# Reshaping a nanobody against an FCD domain

The target is an FCD domain-containing protein from Gammaproteobacteria, and the sequence here may be just one domain of it. The binding site spans several helices and a connecting loop.

Target sequence: GEVAFAAVRVDELLLARANMEAMLVSLAIARGGDEWEADVLAKAHLLSKLEACDASEKMLDEWDLRHQAFHTAIVAGCGSYYLLQMRERLFDLAARYRFIWLRRT

Starting nanobody: EVQLVESGGGLVQAGGSLRLSCAASGSFFYDSLLRWYRQAPGKQRELVASISPFGKTKYVDSVKGRFTISRDNAENTLYLQMNSLKPEDTAVYYCWDYSGFFGRIGYWGQGTQVTVSS

Computed backbone of the complex, before any changes:
Amino acid sequence: GEVAFAAVRVDELLLARANMEAMLVSLAIARGGDEWEADVLAKAHLLSKLEACDASEKMLDEWDLRHQAFHTAIVAGCGSYYLLQMRERLFDLAARYRFIWLRRT
Amino acid sequence: EVQLVESGGGLVQAGGSLRLSCAASGSFFYDSLLRWYRQAPGKQRELVASISPFGKTKYVDSVKGRFTISRDNAENTLYLQMNSLKPEDTAVYYCWDYSGFFGRIGYWGQGTQVTVSS
């Protein structure tokens, strides 16, 4: 029904984001310099500092923010304004679907 | 769609060991925050152990030193090694897969029963 249909659309969106992200990561590795690498390492460090056993909603919110910052730092080295713009649009759409999906629980 | 299938549960005497597995499909397993939860009859589901994408582990006090969480990213499988089992560990055990890449969407497995007899 509608739940199964919505789940398929969310899965397709998430697969599109994953493929875009993989392409952007490849470009960033090929084009990124020392400052890019330093920023990526800083974000990875901050993400790694969060406690994994704290089940609080606040901890998961913070984890999400740092996780997003880490991935954003990685792809920032890709050197393509338009690809990053498209990535942002896909992320915005996923956030709207996540909001709808969570309300069904 | 992310799907999680737990296995390895069963009946065991106190002091025994079990190894639970959770096979994942359809997820970016290597990027996921992964957890084991358990639910005993008449009780709320409780966190047991967590493992981050970077391999950092945390345990609730009641299982520290007895349980070990681990992940095999090549096989997309989460494990829980349970040693020195006690009757209080009797519960249905669930794996949970959470990807920050996909936002705040957590996926649950179906559960596997662990029964520890005295």
């Amino acid at each position: 029904g509608e739940v199964a249909f919505a789940a398929v659309r969310v899965d397709e969106l998430l697969l599109a984001r994953a493929n875009m992200e993989a392409m952007l990561v490849s470009l960033a590795i090929a084009r990124g310099g020392d400052e890019w690498e330093a920023d990526v390492l800083a974000k990875a460090h901050l993400l790694s500092k969060l406690e994994a056993c704290d089940a609080s909603e606040k901890m998961l919110d913070e984890w999400d923010l740092r996780h997003q910052a880490f991935h954003t730092a990685i792809v920032a080295g890709c050197g393509s304004y338009y690809l990053l713009q498209m990535r942002e649009r896909l992320f915005d759409l996923a956030a709207r679907y996540r909001f709808i999906w969570l309300r069904r629980t | 769609e992310v799907q999680l299938v737990e296995s390895g549960g069963g009946l065991v005497q106190a002091g025994g060991s079990l190894r639970l597995s959770c096979a994942a499909s359809g997820s970016f397993f290597y990027d996921s925050l992964l957890r084991w939860y358990r639910q005993a009859p008449g009780k709320q589901r409780e966190l047991v152990a967590s493992i981050s994408p970077f391999g950092k582990t945390k345990y609730v006090d009641s299982v520290k030193g007895r349980f070990t969480i681990s992940r095999d990213n090549a096989e997309n499988t989460l494990y829980l090694q349970m040693n020195s089992l006690k009757p209080e560990d009797t519960a249905v055990y669930y794996c949970w897969d959470y990807s920050g890449f996909f936002g705040r969407i957590g996926y649950w497995g179906q559960g596997t029963q662990v029964t520890v007899s005295s």

Residues are numbered sequentially along each chain, without an antibody numbering scheme. All structures and binding effects here come from computation, not experiment. Each step modifies the template, the best design so far, which changes only when a step improves on it.

## 1. Position 54 in CDR2

Against the template, Phe54 to Tyr likely loses on binding. Phenylalanine packs against the target's Ala44, Leu47, Ser48 and Phe70, whereas tyrosine keeps only Leu47 and Phe70. This mostly nonpolar patch probably accommodates the added hydroxyl poorly.

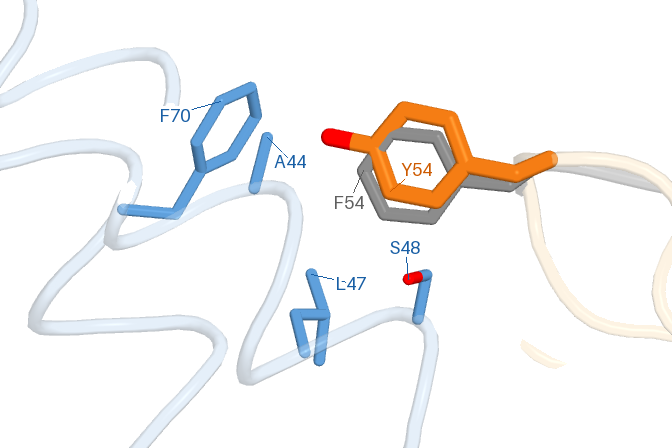
Phe54 to Tyr beside target Ala44, Leu47, Ser48 and Phe70, with the old side chain gray, the new one orange and target residues blue. In every panel, a dashed line is a polar contact in that particular model; the discussion ignores those that don't recur across predictions.

## 2. Positions 35 in CDR1 and 59 in CDR2

For binding, Arg35 to Thr with Tyr59 to Lys is predicted to be inconsequential. Arginine hydrogen-bonds to the target backbone at Ala52 and Asp54, while the shorter threonine only grazes Cys53. Position 59 loses its faint touch on target Cys53. The contacts do not explain why losing those bonds costs nothing apparent.

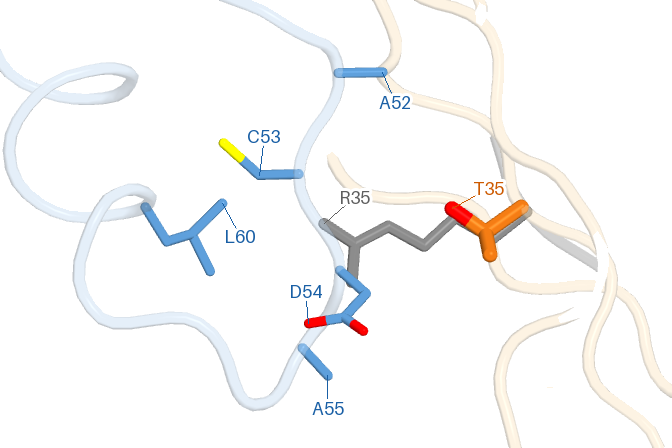
Arg35 to Thr near target Ala52, Cys53 and Asp54.

## 3. Positions 29 in CDR1 and 98 in CDR3

The model suggests that Phe29 to Leu with Tyr98 to Phe lowers affinity. Neither residue at 29 makes steady contact. Phe98 still packs against target Leu60, Trp63 and Asp64 but lacks the hydroxyl that bonds to Asp64. That is a plausible cause, though the pair cannot be separated.

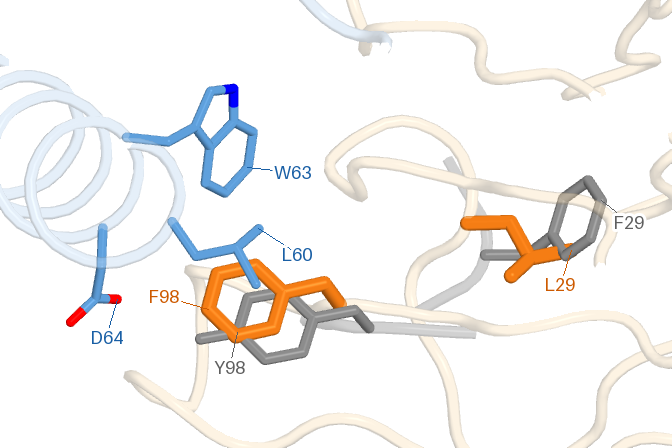
Tyr98 to Phe and Phe29 to Leu, with target Leu60, Trp63 and Asp64.

## 4. Position 104 in CDR3

The Arg104 to Lys form is expected to grip the target about as tightly. Lysine still packs against target Arg98, losing both the salt bridge to Asp61 and the close approach to Arg98's like charge. Those losses may offset each other.

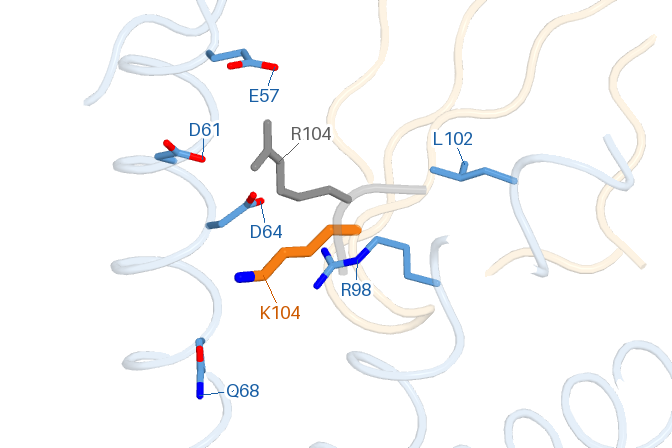
Arg104 to Lys near target Asp61, Asp64 and Arg98.

## 5. Position 103 in CDR3

Gly103 to Glu likely wins on binding. Glycine only brushes target Asp64 and Arg98, while glutamate packs against Leu14. Its neighbors adjust too: binder Phe102 gains packing and a backbone hydrogen bond with target Arg17, and binder Phe101 trades Arg17 packing for His71. The benefit may come from this rearranged loop. Glu103 joins the template.

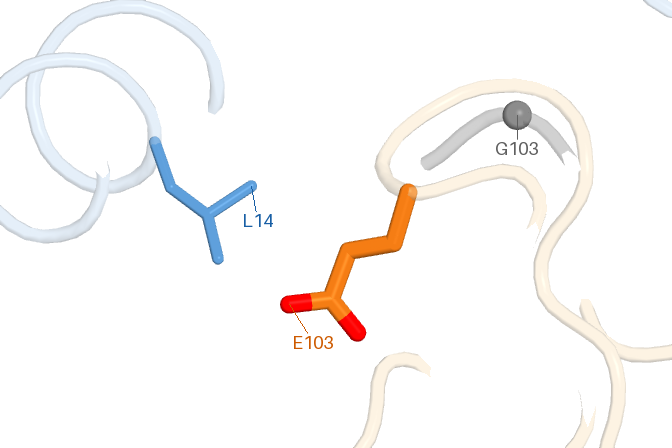
Gly103 to Glu beside target Leu14, with the old binder laid onto the new pose.

## 6. Position 101 in CDR3

Phe101 to Tyr is computed to harm binding. Tyrosine gains a hydrogen bond to target Glu21 and packing on His67, but loses the backbone bond to Arg17 and packing on Gln68 and Arg87. Binder Ser50 also releases target Ala52. The new bond apparently cannot repay these losses.

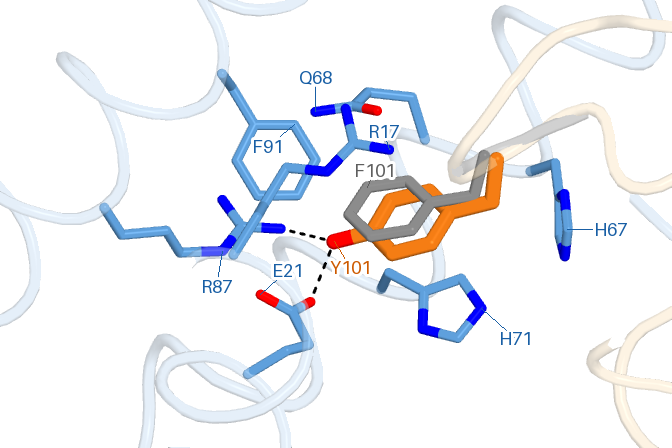
Phe101 to Tyr among target Arg17, Glu21, His67, His71 and Phe91.

## 7. Positions 98 and 102 in CDR3

In the model, Tyr98 to Lys with Phe102 to Leu leaves affinity far lower. Lys98 forms a salt bridge with target Asp64 but abandons the packing on Leu60 and Trp63. Leu102 retains Arg17 packing, losing the backbone bond to it and the contacts with target Ala18 and Glu21. Removing two aromatic rings probably sacrifices too much packing.

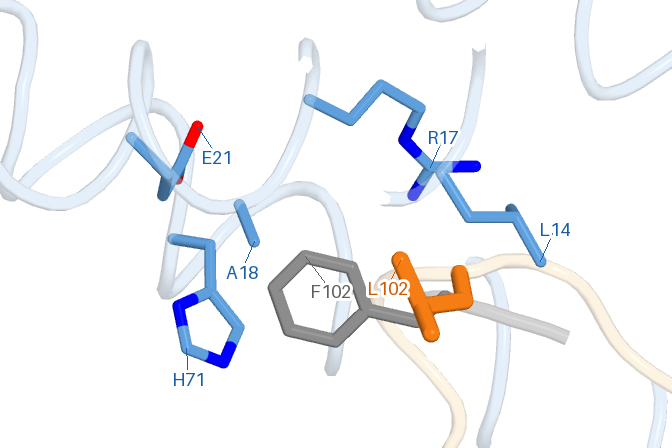
Phe102 to Leu near target Arg17, Ala18 and Glu21.

## 8. Position 102 in CDR3

The Phe102 to Asp form is predicted to hold the target less tightly. Aspartate exchanges the contacts with target Arg17, Ala18 and Glu21 for a salt bridge to Arg98. An exposed charge pair competes with water and may be worth less than the ring's packing.

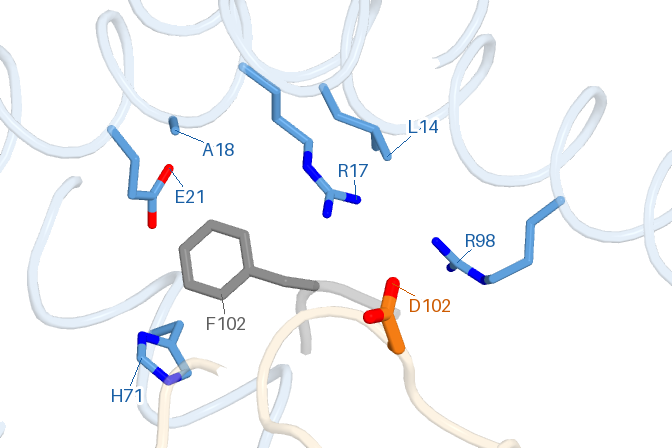
Phe102 to Asp with target Arg17, Ala18, Glu21 and Arg98.

## 9. Positions 28 in CDR1 and 101 in CDR3

Against the template, Phe28 to Asn with Phe101 to Arg likely wins. Position 28 loses its contact with target Ala18. Position 101 leaves the patch around target Glu21, His71 and Phe91 to form a salt bridge with Asp11 and pack against Leu14. Binder Phe102 moves from target Arg17 to Val10 and Arg98. Gaining a charge pair while the ring finds new packing may explain the result, though neither replacement is tested alone. Both enter the template.

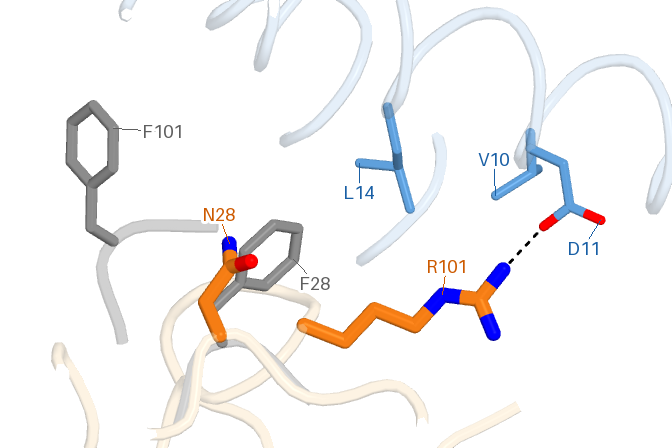
Phe101 to Arg and Phe28 to Asn, with target Val10, Asp11 and Leu14 and the old binder laid onto the new pose.

## 10. Positions 56 in CDR2 and 104 in CDR3

For binding, Lys56 to Glu with Arg104 to Asn is predicted to be harmful. Glu56 touches target Ser48 but cannot donate lysine's hydrogen bond to its backbone. Neutral Asn104 loses the salt bridges that arginine now makes with target Asp61 and Asp64. Either loss could contribute.

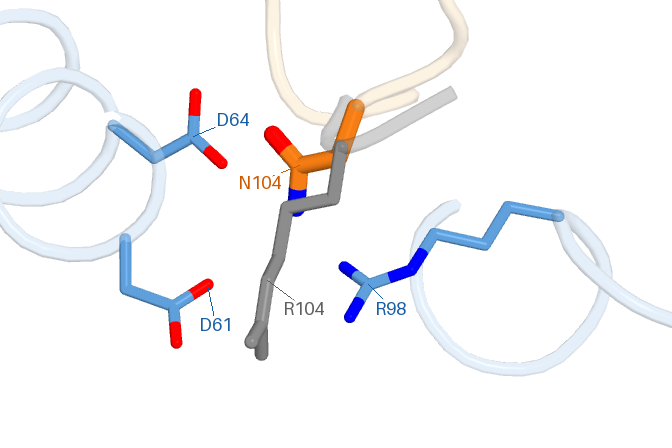
Arg104 to Asn near target Asp61, Asp64 and Arg98.

## 11. Positions 33 in CDR1 and 50 in CDR2

The model suggests that Leu33 to Lys with Ser50 to Leu sharply lowers affinity. Leu33 normally packs against target Trp63, and Ser50 bonds to the backbone of Ala52. The variant yields no reliable pose, so buried charge and crowding are only possible explanations.

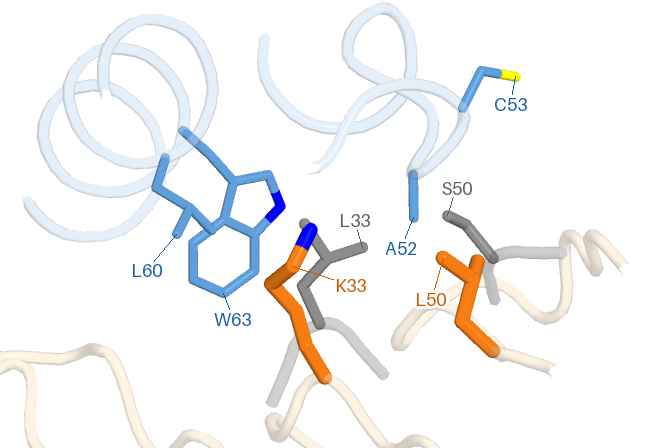
Leu33 to Lys and Ser50 to Leu, with target Ala52 and Trp63.

## 12. Position 98 in CDR3

The Tyr98 to His form is expected to grip less tightly. Histidine preserves the hydrogen bond to target Asp64 and packing on Trp63, but its smaller ring misses Leu60. Binder Arg104 also loses its bridge to Asp64. The hydrogen bond alone seems insufficient here.

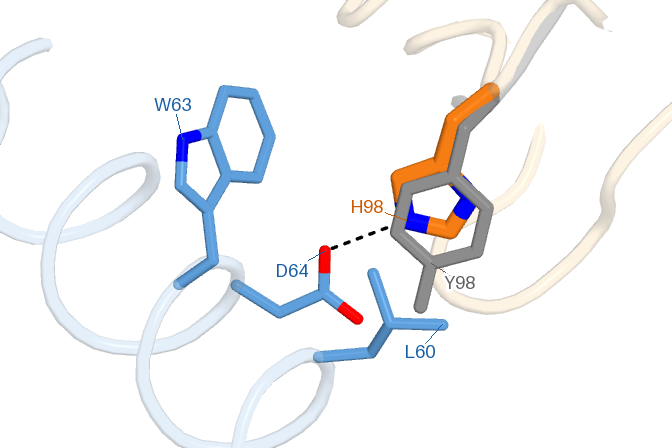
Tyr98 to His beside target Leu60, Trp63 and Asp64.

## 13. Position 56 in CDR2

Lys56 to Arg likely ties with the template on binding. Arginine keeps the positive charge and the bond to target Ser48's backbone. Its extra packing on Ser48 and Lys49 brings no evident benefit.

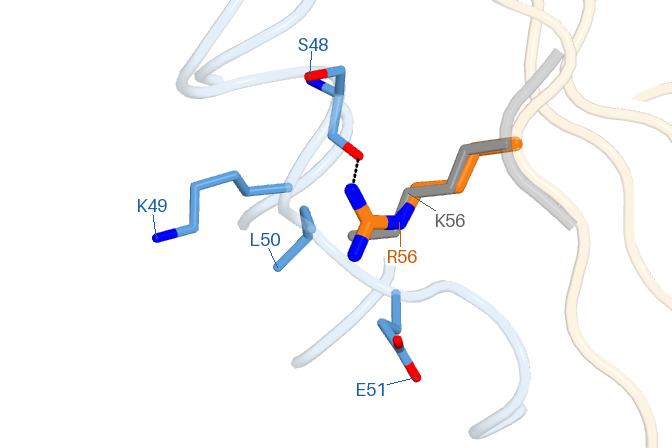
Lys56 to Arg near target Ser48 and Lys49.

## 14. Position 31 in CDR1

Asp31 to Trp is computed to be very harmful to binding. Aspartate packs against and hydrogen-bonds to target His67 and His71. With tryptophan, no dependable pose emerges. Its bulky ring cannot accept hydrogen bonds as a carboxylate does and may not fit.

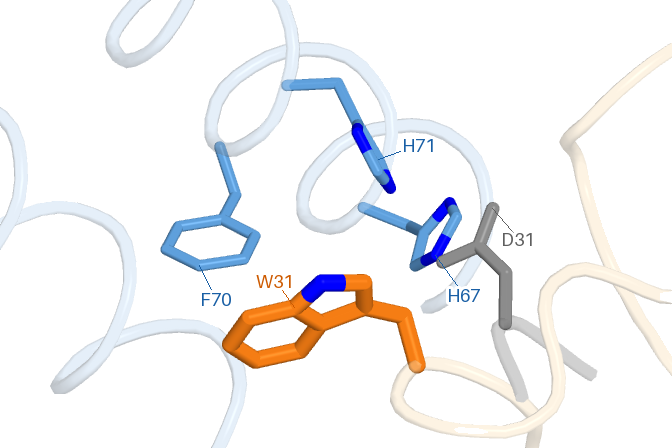
Asp31 to Trp with target His67, Phe70 and His71.

## 15. Position 59 in CDR2

According to the model, Tyr59 to Met leaves affinity about where it was. Both residues merely skim target Cys53, consistent with a tolerant position at the interface's edge.

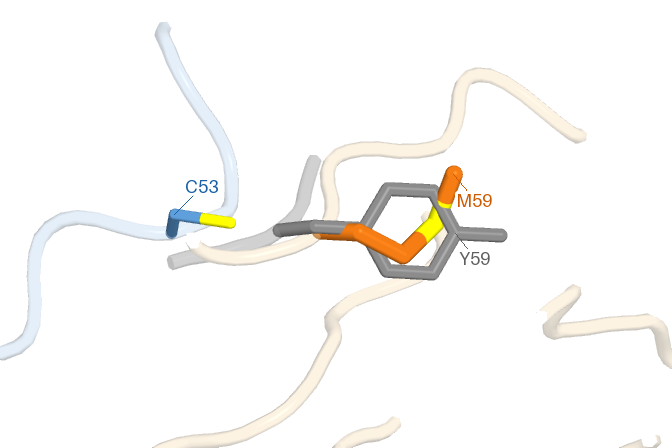
Tyr59 to Met near target Cys53.

## 16. Positions 50 and 58 in CDR2

The form combining Ser50 to Val and Lys58 to Glu is predicted to grip less tightly. Valine packs against target Ala52 and Cys53 but loses serine's hydrogen bond. Glu58 gains bonds to the backbone of those same residues, yet turns a salt bridge with target Glu51 into a meeting of like charges. Repulsion and the lost serine bond may both contribute.

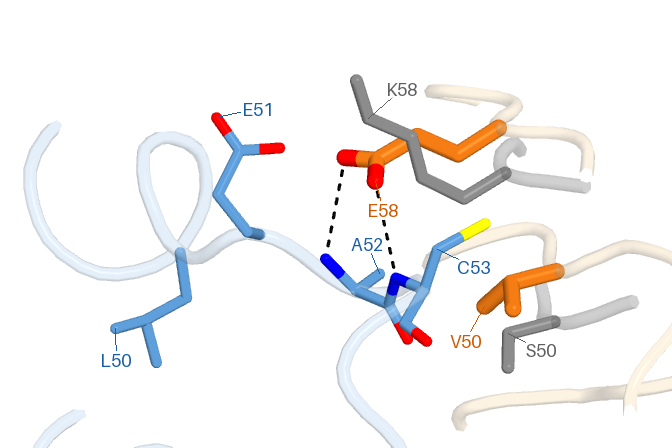
Lys58 to Glu and Ser50 to Val beside target Glu51, Ala52 and Cys53.

## 17. Position 35 in CDR1

Against the template, Arg35 to Ser likely loses on binding. The backbone bonds to target Ala52 and Asp54 disappear, and the pose shifts: binder Tyr37 and Trp96 reach target Ala55, while framework Leu47 leaves target Cys53. Threonine lost the same bonds in step 2 without a net penalty, so the shift or the different template may matter.

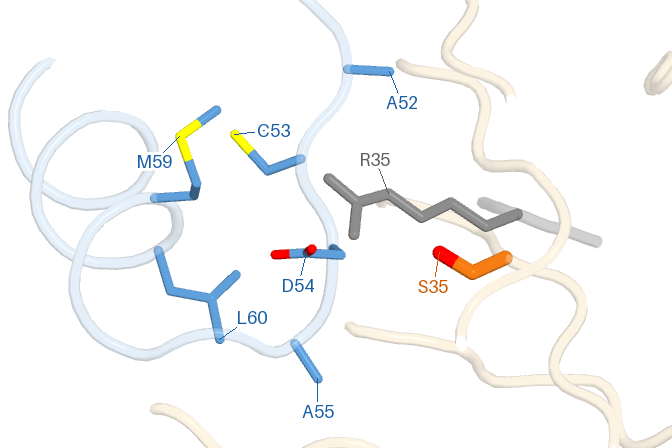
Arg35 to Ser near target Ala52, Cys53, Asp54 and Ala55.

## 18. Positions 33 in CDR1 and 50 in CDR2

For binding, Leu33 to Phe with Ser50 to Gly is predicted to be very harmful. Phenylalanine extends the packing from target Trp63 to Ala52 and Leu60, while glycine loses the Ala52 hydrogen bond and hardly meets the loop. More contacts need not mean a better fit, though the blame cannot be assigned to either replacement.

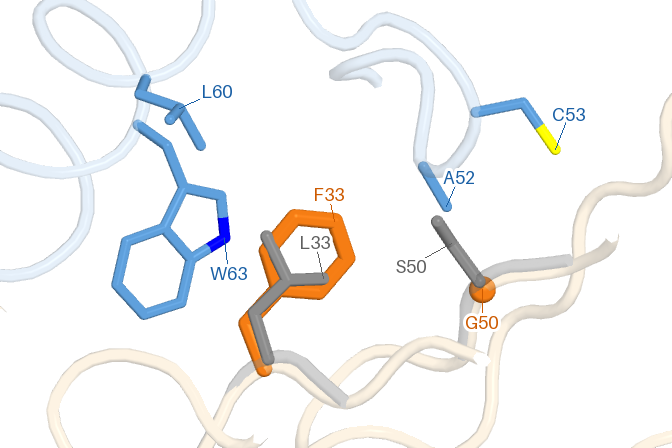
Leu33 to Phe and Ser50 to Gly with target Ala52, Leu60 and Trp63.

## What the target wants

The best design comes from step 9 and carries Phe28 to Asn, Phe101 to Arg and Gly103 to Glu. It is predicted to bind far better than the starting nanobody, with moderate confidence in its interface.

Final sequence: EVQLVESGGGLVQAGGSLRLSCAASGSNFYDSLLRWYRQAPGKQRELVASISPFGKTKYVDSVKGRFTISRDNAENTLYLQMNSLKPEDTAVYYCWDYSGRFERIGYWGQGTQVTVSS

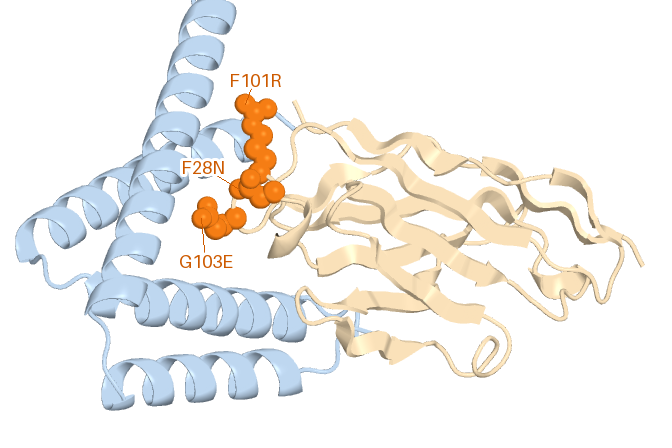
The final complex, with the target pale blue, the binder pale orange and the changed side chains as orange spheres.

The predictions favor aromatic packing at three binder positions: Phe54 against target Leu47 and Phe70, Phe102 against Val10, Leu14 and Arg98, and Tyr98 against Leu60 and Trp63, with its hydroxyl bonding to Asp64.

They also favor matched charges. Binder Lys58 pairs with target Glu51, Arg101 with Asp11, Arg104 with Asp61 and Asp64, and Glu103, in the final pose, with Arg17. Lysine and arginine both appear to suit positions 56 and 104, and position 59 seems tolerant.

Small polar side chains are favored at binder Asp31, facing target His67 and His71, and at Ser50, facing Ala52's backbone. Binder Leu33 and Arg35 are safest retained, although Leu33 and Ser50 are only tested in pairs and the evidence at 35 is mixed. The predictions discourage bulk at 31, a hydroxyl on the ring at 54, negative charge facing target Glu51, and giving up aromatic packing at 98 or 102 for a salt bridge.